A single cysteine, the only one in the target, lies on a strand within a binding site lined by helices and loops. The target is a DUF4242 domain-containing protein from a Chloroflexota bacterium, and the binder is a 120-residue nanobody. All structures and outcomes here are computed, and none has been tested experimentally.

Target sequence: MPMFLDHHKIVPPPAMVEESRKAIKAGAKSPQGVKGVNGFYSSTESWCLTEAPNAKAVHDYHDAMGIKMGPGDVTEVKSIV

Starting nanobody: QVQLQESGGGLVQAGGSLRLSCAASGSLFRFSIMDWDRQAPGKQRELVATITRNGRTNYADSVKGRFTISRDNAKNTVYLQMNSLKPEDTAVYYCNAKMLLFGGSSKDYWGQGTQVTVSS

This is the structural model for those sequences.
């Protein structure tokens, strides 16, 4: 299944980090078929690593949640591990 | 400790109006879709209205044209304006925040509820 890295200029609050970790460990999927693999954040930004059928599913999930995504904010990637 | 707090409930005559408020923590509010649900005695909880982070709304058929959901991002508050109230609107009204998570799932947070009673 393809993997995607998406980028956000948000710093996740502690509750989002903890609940995301639980959901990822449980294998939760969005209605669009997006499944979280991991998340990364710095002092200013964050990134989500997901599995999804295609990039459109990732864009559609963000649109359903009311999050604007630019053309370069979602990239298909491959993981070395 | 309290992440969502409803207010504005009370007793009102049929045909009257009430405005409910739900104050959320800024981080919870910022990252959430906000809903109002209600539960009447002996009935299941039902969705009344929803508002997305970018302001898109949806309503239960039973309240369309009478109720309006809105959000004030500066105050981290969501509102439910209830007009033309009917006795069948009597219920405990709950605020719900669906916080976005990494990977597209969400986590629900619920307020304690506020009672609305509509007398005939």
């Amino acid at each position: 299944m393809p993997m995607f890295l998406d980028h956000h200029k948000i710093v996740p609050p502690p509750a989002m980090v903890e609940e995301s970790r639980k959901a990822i460990k449980a294998g939760a999927k969005s209605p669009q078929g997006v499944k979280g693999v991991n998340g990364f954040y710095s002092s200013t930004e964050s990134w989500c690593l997901t599995e999804a059928p295609n990039a459109k599913a990732v864009h559609d999930y963000h649109d359903a949640m009311g999050i604007k995504m630019g053309p370069g904010d979602v990239t298909e990637v491959k993981s070395i591990v | 400790q309290v992440q969502l707090q409803e207010s504005g409930g009370g007793l009102v005559q049929a045909g009257g109006s009430l405005r409910l408020s739900c104050a959320a923590s800024g981080s919870l509010f910022r990252f959430s879709i906000m809903d109002w649900d209600r539960q009447a005695p002996g009935k299941q909880r039902e969705l009344v209205a929803t508002i997305t982070r970018n302001g898109r709304t949806n309503y239960a058929d039973s309240v369309k044209g009478r109720f309006t959901i809105s959000r004030d991002n500066a105050k981290n508050t969501v509102y439910l304006q209830m007009n033309s109230l009917k006795p069948e609107d009597t219920a405990v009204y709950y605020c719900n925040a669906k916080m976005l998570l990494f990977g597209g799932s969400s986590k629900d947070y619920w307020g304690q509820g506020t009672q609305v009673t509509v007398s005939s």

Numbering runs sequentially along each chain and follows no antibody scheme. Every substitution is in the binder.

## Variant 1

Problem: Does R53I+F102L improve predicted binding over the starting design?

Solution: Yes, and both substitutions are carried forward. In CDR2, R53 hydrogen-bonds to the backbone of target G66, whereas I53 rests against target M65 and I67 and forms a backbone hydrogen bond with M65. Isoleucine plausibly suits these nonpolar neighbours. In CDR3, the smaller L102 gives up target G39 and S46 but keeps P12, M16, S20 and the cysteine, C48. Nearby, binder L100 and S105 gain contact with target Y61, and binder G103 with target G36. Neither substitution can take the credit alone.

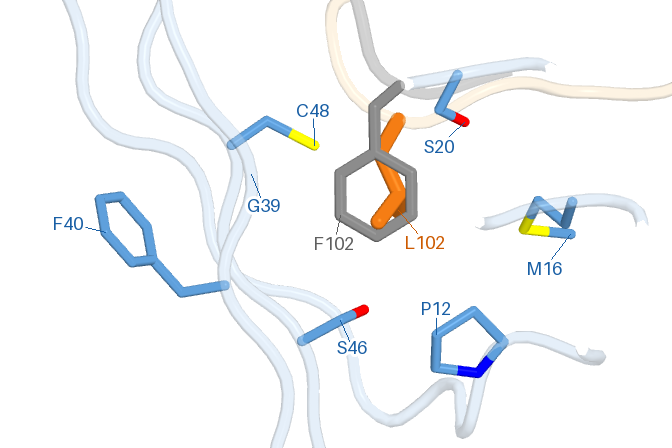
F102L is shown near target P12, M16, S20 and C48, with the old side chain gray, the new one orange and target residues blue. Each close-up shows one of several predicted models, with close polar atoms joined by dashes; the text counts only contacts that most of the models share.

## Variant 2

Problem: What would you expect L28I+S105T to do to binding strength?

Solution: The pair is predicted to strengthen it, and both are kept. In CDR1, I28 grazes target A15, where leucine has no steady partner. In CDR3, T105 retains serine's backbone hydrogen bond to target Y61 and also settles against the target loop at A28, K29 and S30. Threonine's extra methyl group may improve that fit, though its effect is not isolated.

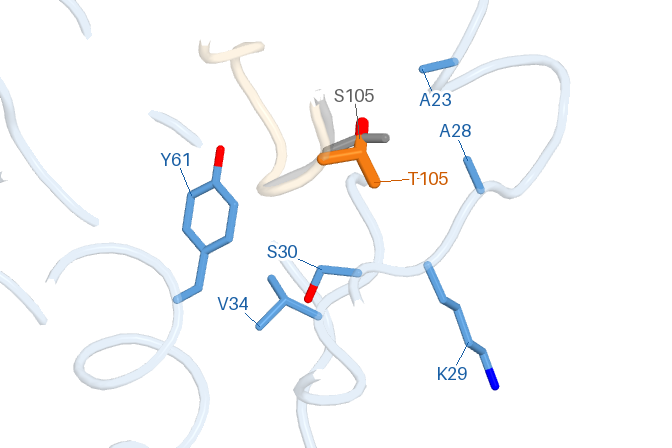
S105T is shown with target A28, K29, S30 and Y61.

## Variant 3

Problem: Is L100K a stronger or weaker binder than the best design so far?

Solution: Stronger, by prediction, so the lysine stays. This CDR3 position keeps target Y61 and I67 and exchanges M65 for H8. Lysine's long hydrocarbon stem can pack much as leucine does, while its charged tip may be better suited to the polar surroundings of a histidine.

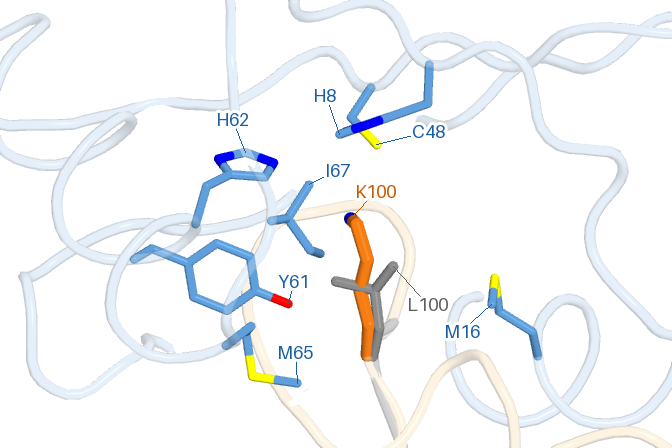
L100K is shown among target H8, Y61, M65 and I67.

## Variant 4

Problem: Would you classify Y109F as affinity-enhancing, affinity-reducing or neutral?

Solution: Neutral, as computed, and it is not adopted. Y109 in CDR3 only brushes target A15 and E19, and phenylalanine brushes E19 alone. The tyrosine hydroxyl appears to matter little at this edge of the interface.

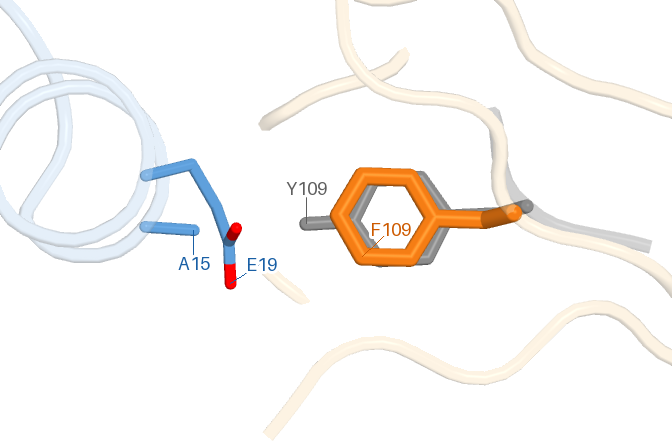
Y109F is shown beside target A15 and E19.

## Variant 5

Problem: True or false: I28T+N54W strengthens binding?

Solution: False; predicted binding weakens, and the pair is dropped. T28 in CDR1 meets target P13 in place of A15. W54 in CDR2 keeps asparagine's packing and backbone hydrogen bond with target G66 and extends to I67 and K68. Binder T52 and K100 also gain contacts, while binder M99 loses target A15. The interface looks broader, so the contacts do not readily explain the decline.

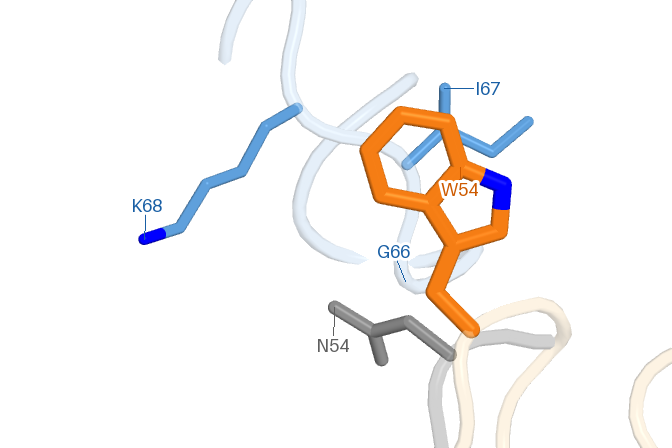
N54W is shown with target G66, I67 and K68.

## Variant 6

Problem: Does L101T+T105Y represent an improvement in binding?

Solution: No, it is a predicted regression, and neither CDR3 substitution is kept. T101 touches target E19 and S20, as leucine does. Y105 keeps target A28 and reaches A23, but loses K29, S30 and the hydrogen bond to Y61. Binder G104 also loses its hydrogen bond to target S30, and binder R56 its salt bridge to target D63. The bulky ring may unseat the loop, although the smaller, more polar T101 could contribute too.

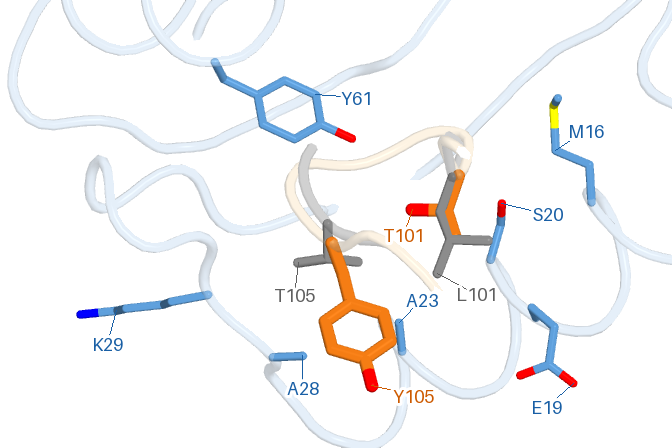
L101T+T105Y is shown with target E19, S20, A23, A28, K29 and Y61.

## Variant 7

Problem: Does L102I bind more strongly or more weakly than the best design so far?

Solution: Neither; it is modelled as about on par, so leucine remains. Isoleucine meets the same target residues, P12, M16, S20 and C48, and preserves the backbone hydrogen bond to S20. This largely nonpolar patch seems to accept either isomer. Binder K100 loses target H8 at no evident cost, so that contact alone is a poor guide to outcome.

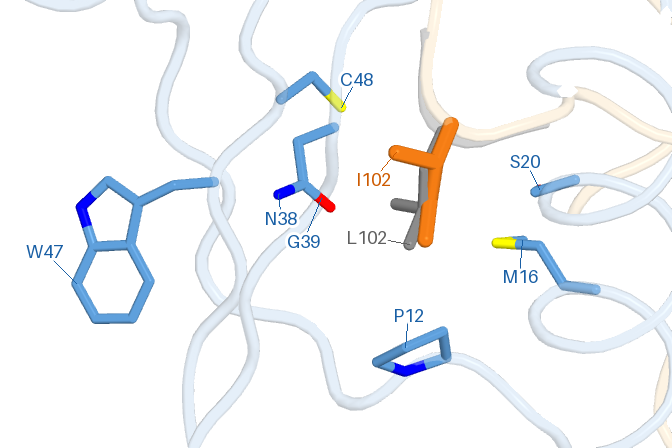
L102I is shown among target P12, M16, S20 and C48.

## Variant 8

Problem: Is G104R affinity-enhancing, affinity-reducing or neutral?

Solution: It is predicted to be sharply affinity-reducing and is set aside. G104 in CDR3 makes a backbone hydrogen bond to target S30. Arginine instead forms a salt bridge with target D6, hydrogen-bonds to H8 and H62, and lies against V34, C48 and Y61. Meanwhile, binder R56 loses its salt bridge to target D63, and binder K100 leaves target H8. Accommodating a long, charged side chain may cost more than its new contacts repay.

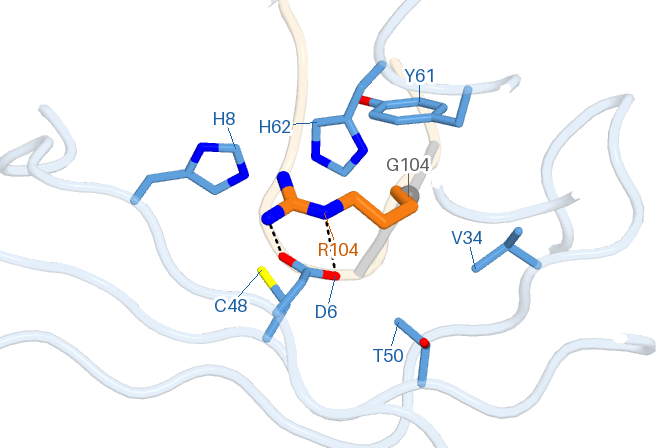
G104R is shown with target D6, H8, V34, C48, Y61 and H62.

## Variant 9

Problem: True or false: G104W strengthens binding?

Solution: False; computed binding is far weaker, and glycine stays. Tryptophan lies along target A23, A28, K29 and S30, and its backbone hydrogen bond goes to Y61 instead of S30. Binder G103 loses its backbone bond with target G36, binder T52 leaves target M65, and binder K100 shifts from target H8 to M65. Since arginine and tryptophan both fare badly, the loop probably depends on glycine's small size or backbone freedom.

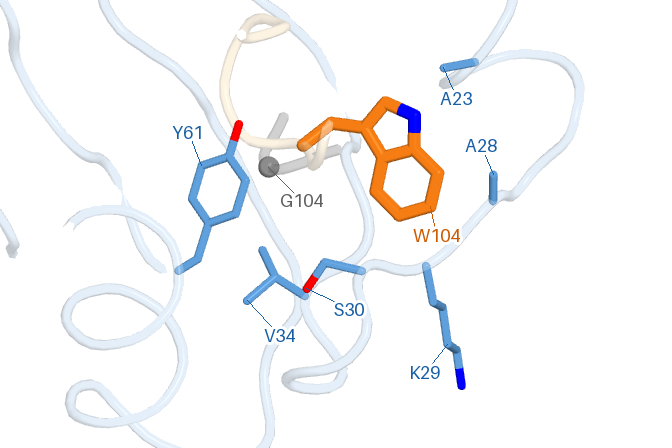
G104W is shown beside target A23, A28, K29, S30 and Y61.

## Variant 10

Problem: What, if anything, should L101Y+Y109E do to binding strength?

Solution: It is expected to weaken it greatly, and is not retained. Y101 touches the same target residues as leucine, E19 and S20, while E109 loses tyrosine's faint contacts. Binder M99 loses target A15, binder L102 loses target M16, and binder K100 trades target H8 for M65. A ring at 101 might disturb how CDR3 sits on the helix, or E109 might be repelled by target E19; this variant cannot distinguish the two.

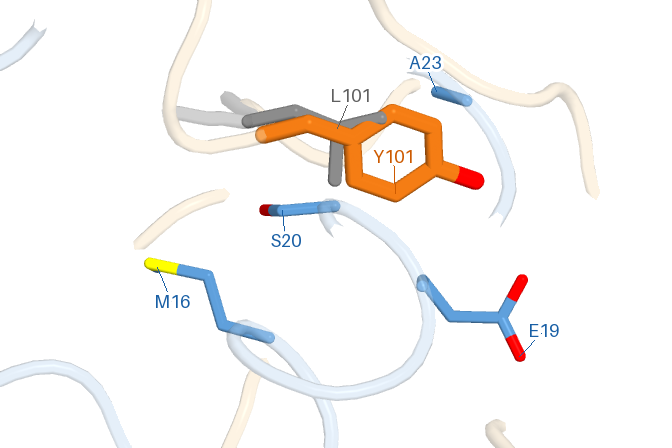
L101Y is shown with target M16, E19, S20 and A23.

## Variant 11

Problem: Is K100L+K107Y stronger or weaker than the best design so far?

Solution: Weaker, in the prediction, so both CDR3 lysines remain. L100 returns to target M65 in place of H8, undoing the favorable substitution of variant 3. Y107 still touches target E19, but its uncharged side chain cannot keep lysine's salt bridge. Binder N54 also loses its backbone bond with target G66. The reversal probably accounts for some of the decline, and the lost charge pair may add to it.

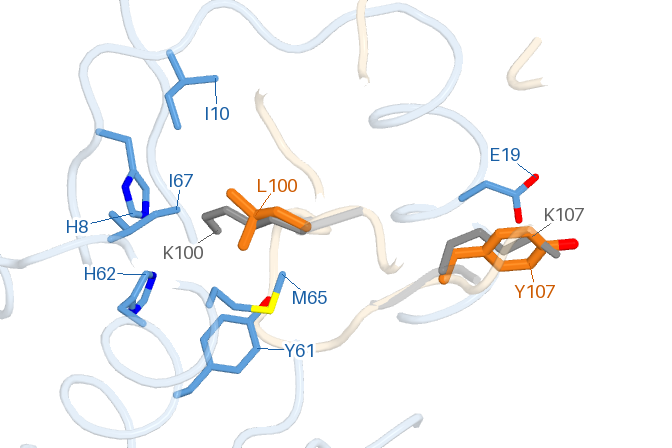
K100L+K107Y is shown with target H8, E19, Y61, M65 and I67.

## Variant 12

Problem: Does I33L improve binding to the target?

Solution: No; predicted binding is neither better nor worse, and isoleucine is retained. Either side chain at this CDR1 position leans on target M65, suggesting a nonpolar contact that is insensitive to where the chain branches.

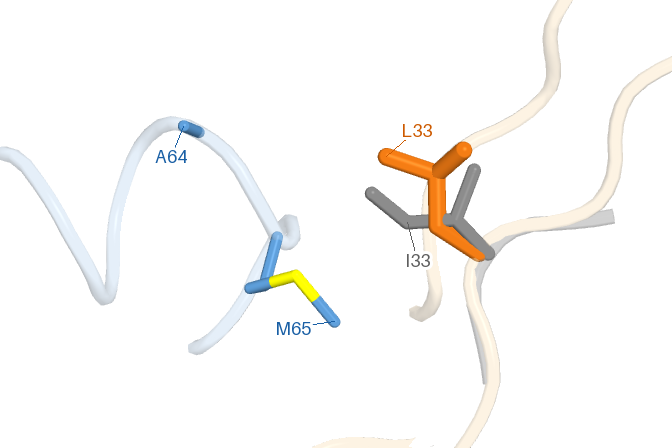
I33L is shown beside target A64 and M65.

## Variant 13

Problem: How would you expect F31W+G104Y to affect binding?

Solution: Modelled binding falls steeply, and the pair is discarded. In CDR1, W31 keeps target I10 and M16 but loses P13. Y104 gives up glycine's bond to target S30, hydrogen-bonds to D6, and contacts V34, C48, T50, V58, Y61 and H62. Binder T105 also leaves target S30, while binder K100 gains target I10. The result fits a need for glycine at 104, though F31W may share the blame.

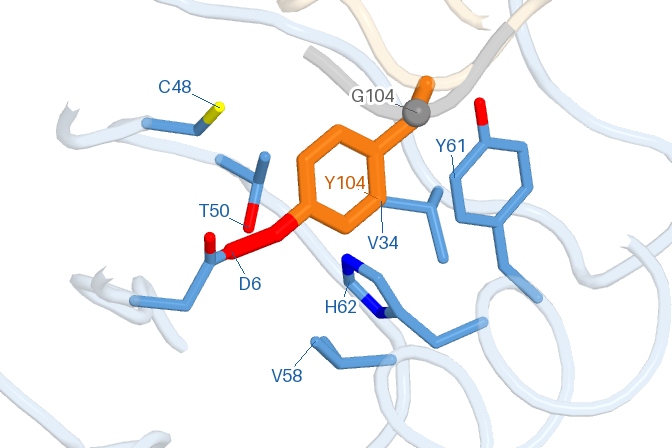
G104Y is shown among target D6, V34, C48, T50, V58, Y61 and H62.

## Variant 14

Problem: Is L101F a stronger or weaker binder than the best design so far?

Solution: Much weaker, as computed, so leucine stays. Phenylalanine keeps target E19 and S20 and adds A23, while binder K100 moves from target H8 to M65. These modest changes do not explain so large a drop. One possibility is that a rigid ring fits this helix face less well than leucine, which would also agree with the L101Y-containing variant.

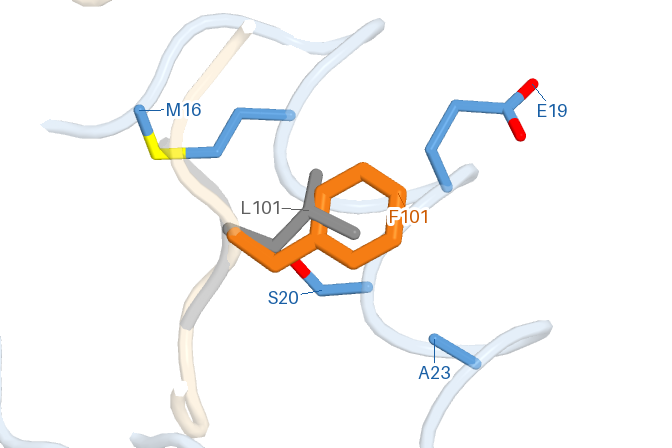
L101F is shown with target M16, E19, S20 and A23.

## Variant 15

Problem: How would you classify S27P+G103Q: affinity-enhancing, affinity-reducing or neutral?

Solution: Affinity-reducing, by prediction, and neither substitution is adopted. P27 in CDR1 sits more fully against target P13 than serine does. Q103 in CDR3 touches target I24 and G36 but loses glycine's backbone hydrogen bond with G36, and binder K100 loses target H8. Glycine may let the two backbones approach closely, although proline could also constrain CDR1 unfavorably.

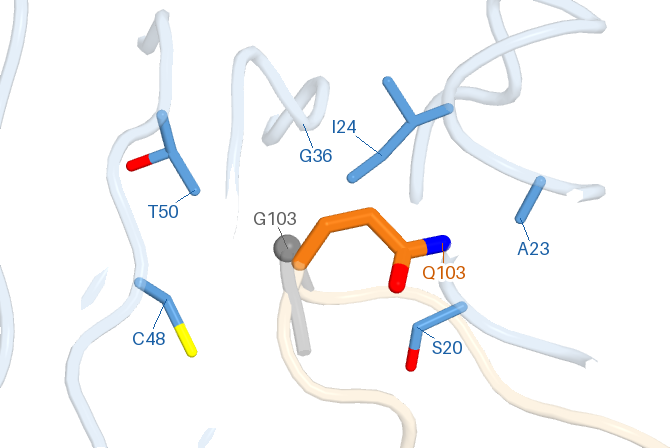
G103Q is shown near target S20, A23, I24 and G36.

## Variant 16

Problem: True or false: L101F+Y109F strengthens binding?

Solution: False; predicted binding is far weaker, and the best design so far stands. F101 again adds target A23 to E19 and S20, F109 loses tyrosine's light touch on the target, and binder K100 leaves target H8. Separately, Y109F is neutral and L101F is strongly unfavorable, so L101F is the likely cause.

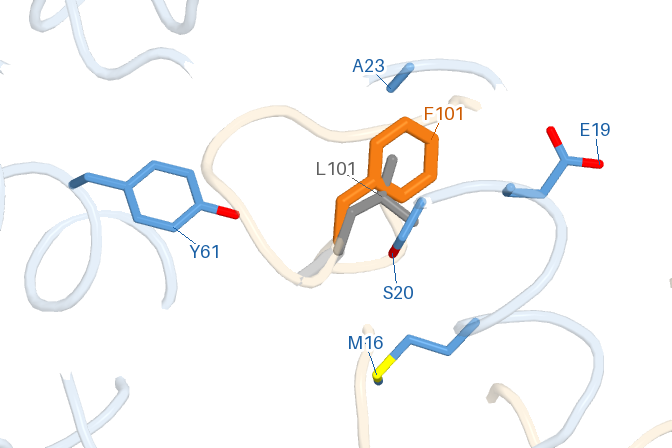
L101F is shown with target M16, E19, S20, A23 and Y61.

## What the target wants

The best design overall carries L28I+R53I+L100K+F102L+S105T. It is predicted to bind far better than the starting nanobody, and its interface is modelled with confidence.

Final nanobody: QVQLQESGGGLVQAGGSLRLSCAASGSIFRFSIMDWDRQAPGKQRELVATITINGRTNYADSVKGRFTISRDNAKNTVYLQMNSLKPEDTAVYYCNAKMKLLGGTSKDYWGQGTQVTVSS

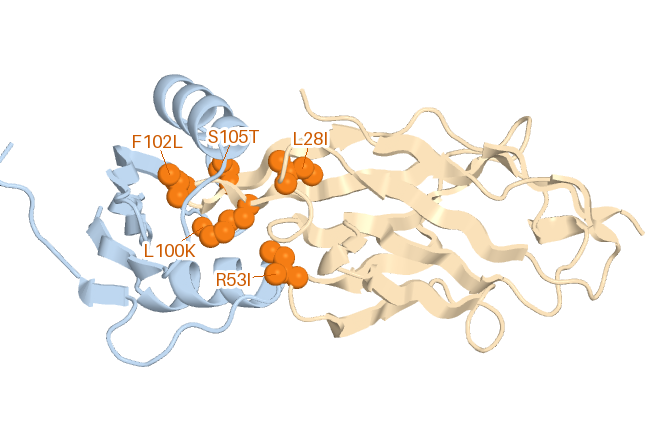
The whole final complex is shown with the target pale blue, the binder pale orange and the side chains that differ from the start as orange spheres.

The predictions favor an interface carried mainly by CDR3. They prefer lysine to leucine at binder position 100, beside target H8, Y61 and I67. They favor leucine at 101 against the target helix, and either leucine or isoleucine at 102 against target P12, M16 and C48. Binder G103, G104 and T105 supply backbone hydrogen bonds to target G36, S30 and Y61, respectively, while binder K107 pairs with target E19.

In the supporting loops, the favored design places binder F31 against target I10, P13 and M16, and aliphatic side chains at 33 and 53 against target M65. Binder N54 bonds to the backbone of target G66, and binder R56 pairs with target D63. Leucine at 33 and phenylalanine at 109 are tolerated.

The predictions argue most clearly against large side chains at binder position 104 and aromatic rings at 101. With less certainty, because the evidence comes from paired substitutions, they discourage added bulk at 54, 103 and 105 and removal of the charge at 107. Overall, they favor compact side chains from 101 to 105 that preserve the loop's backbone hydrogen bonds, even where larger ones would touch more of the target.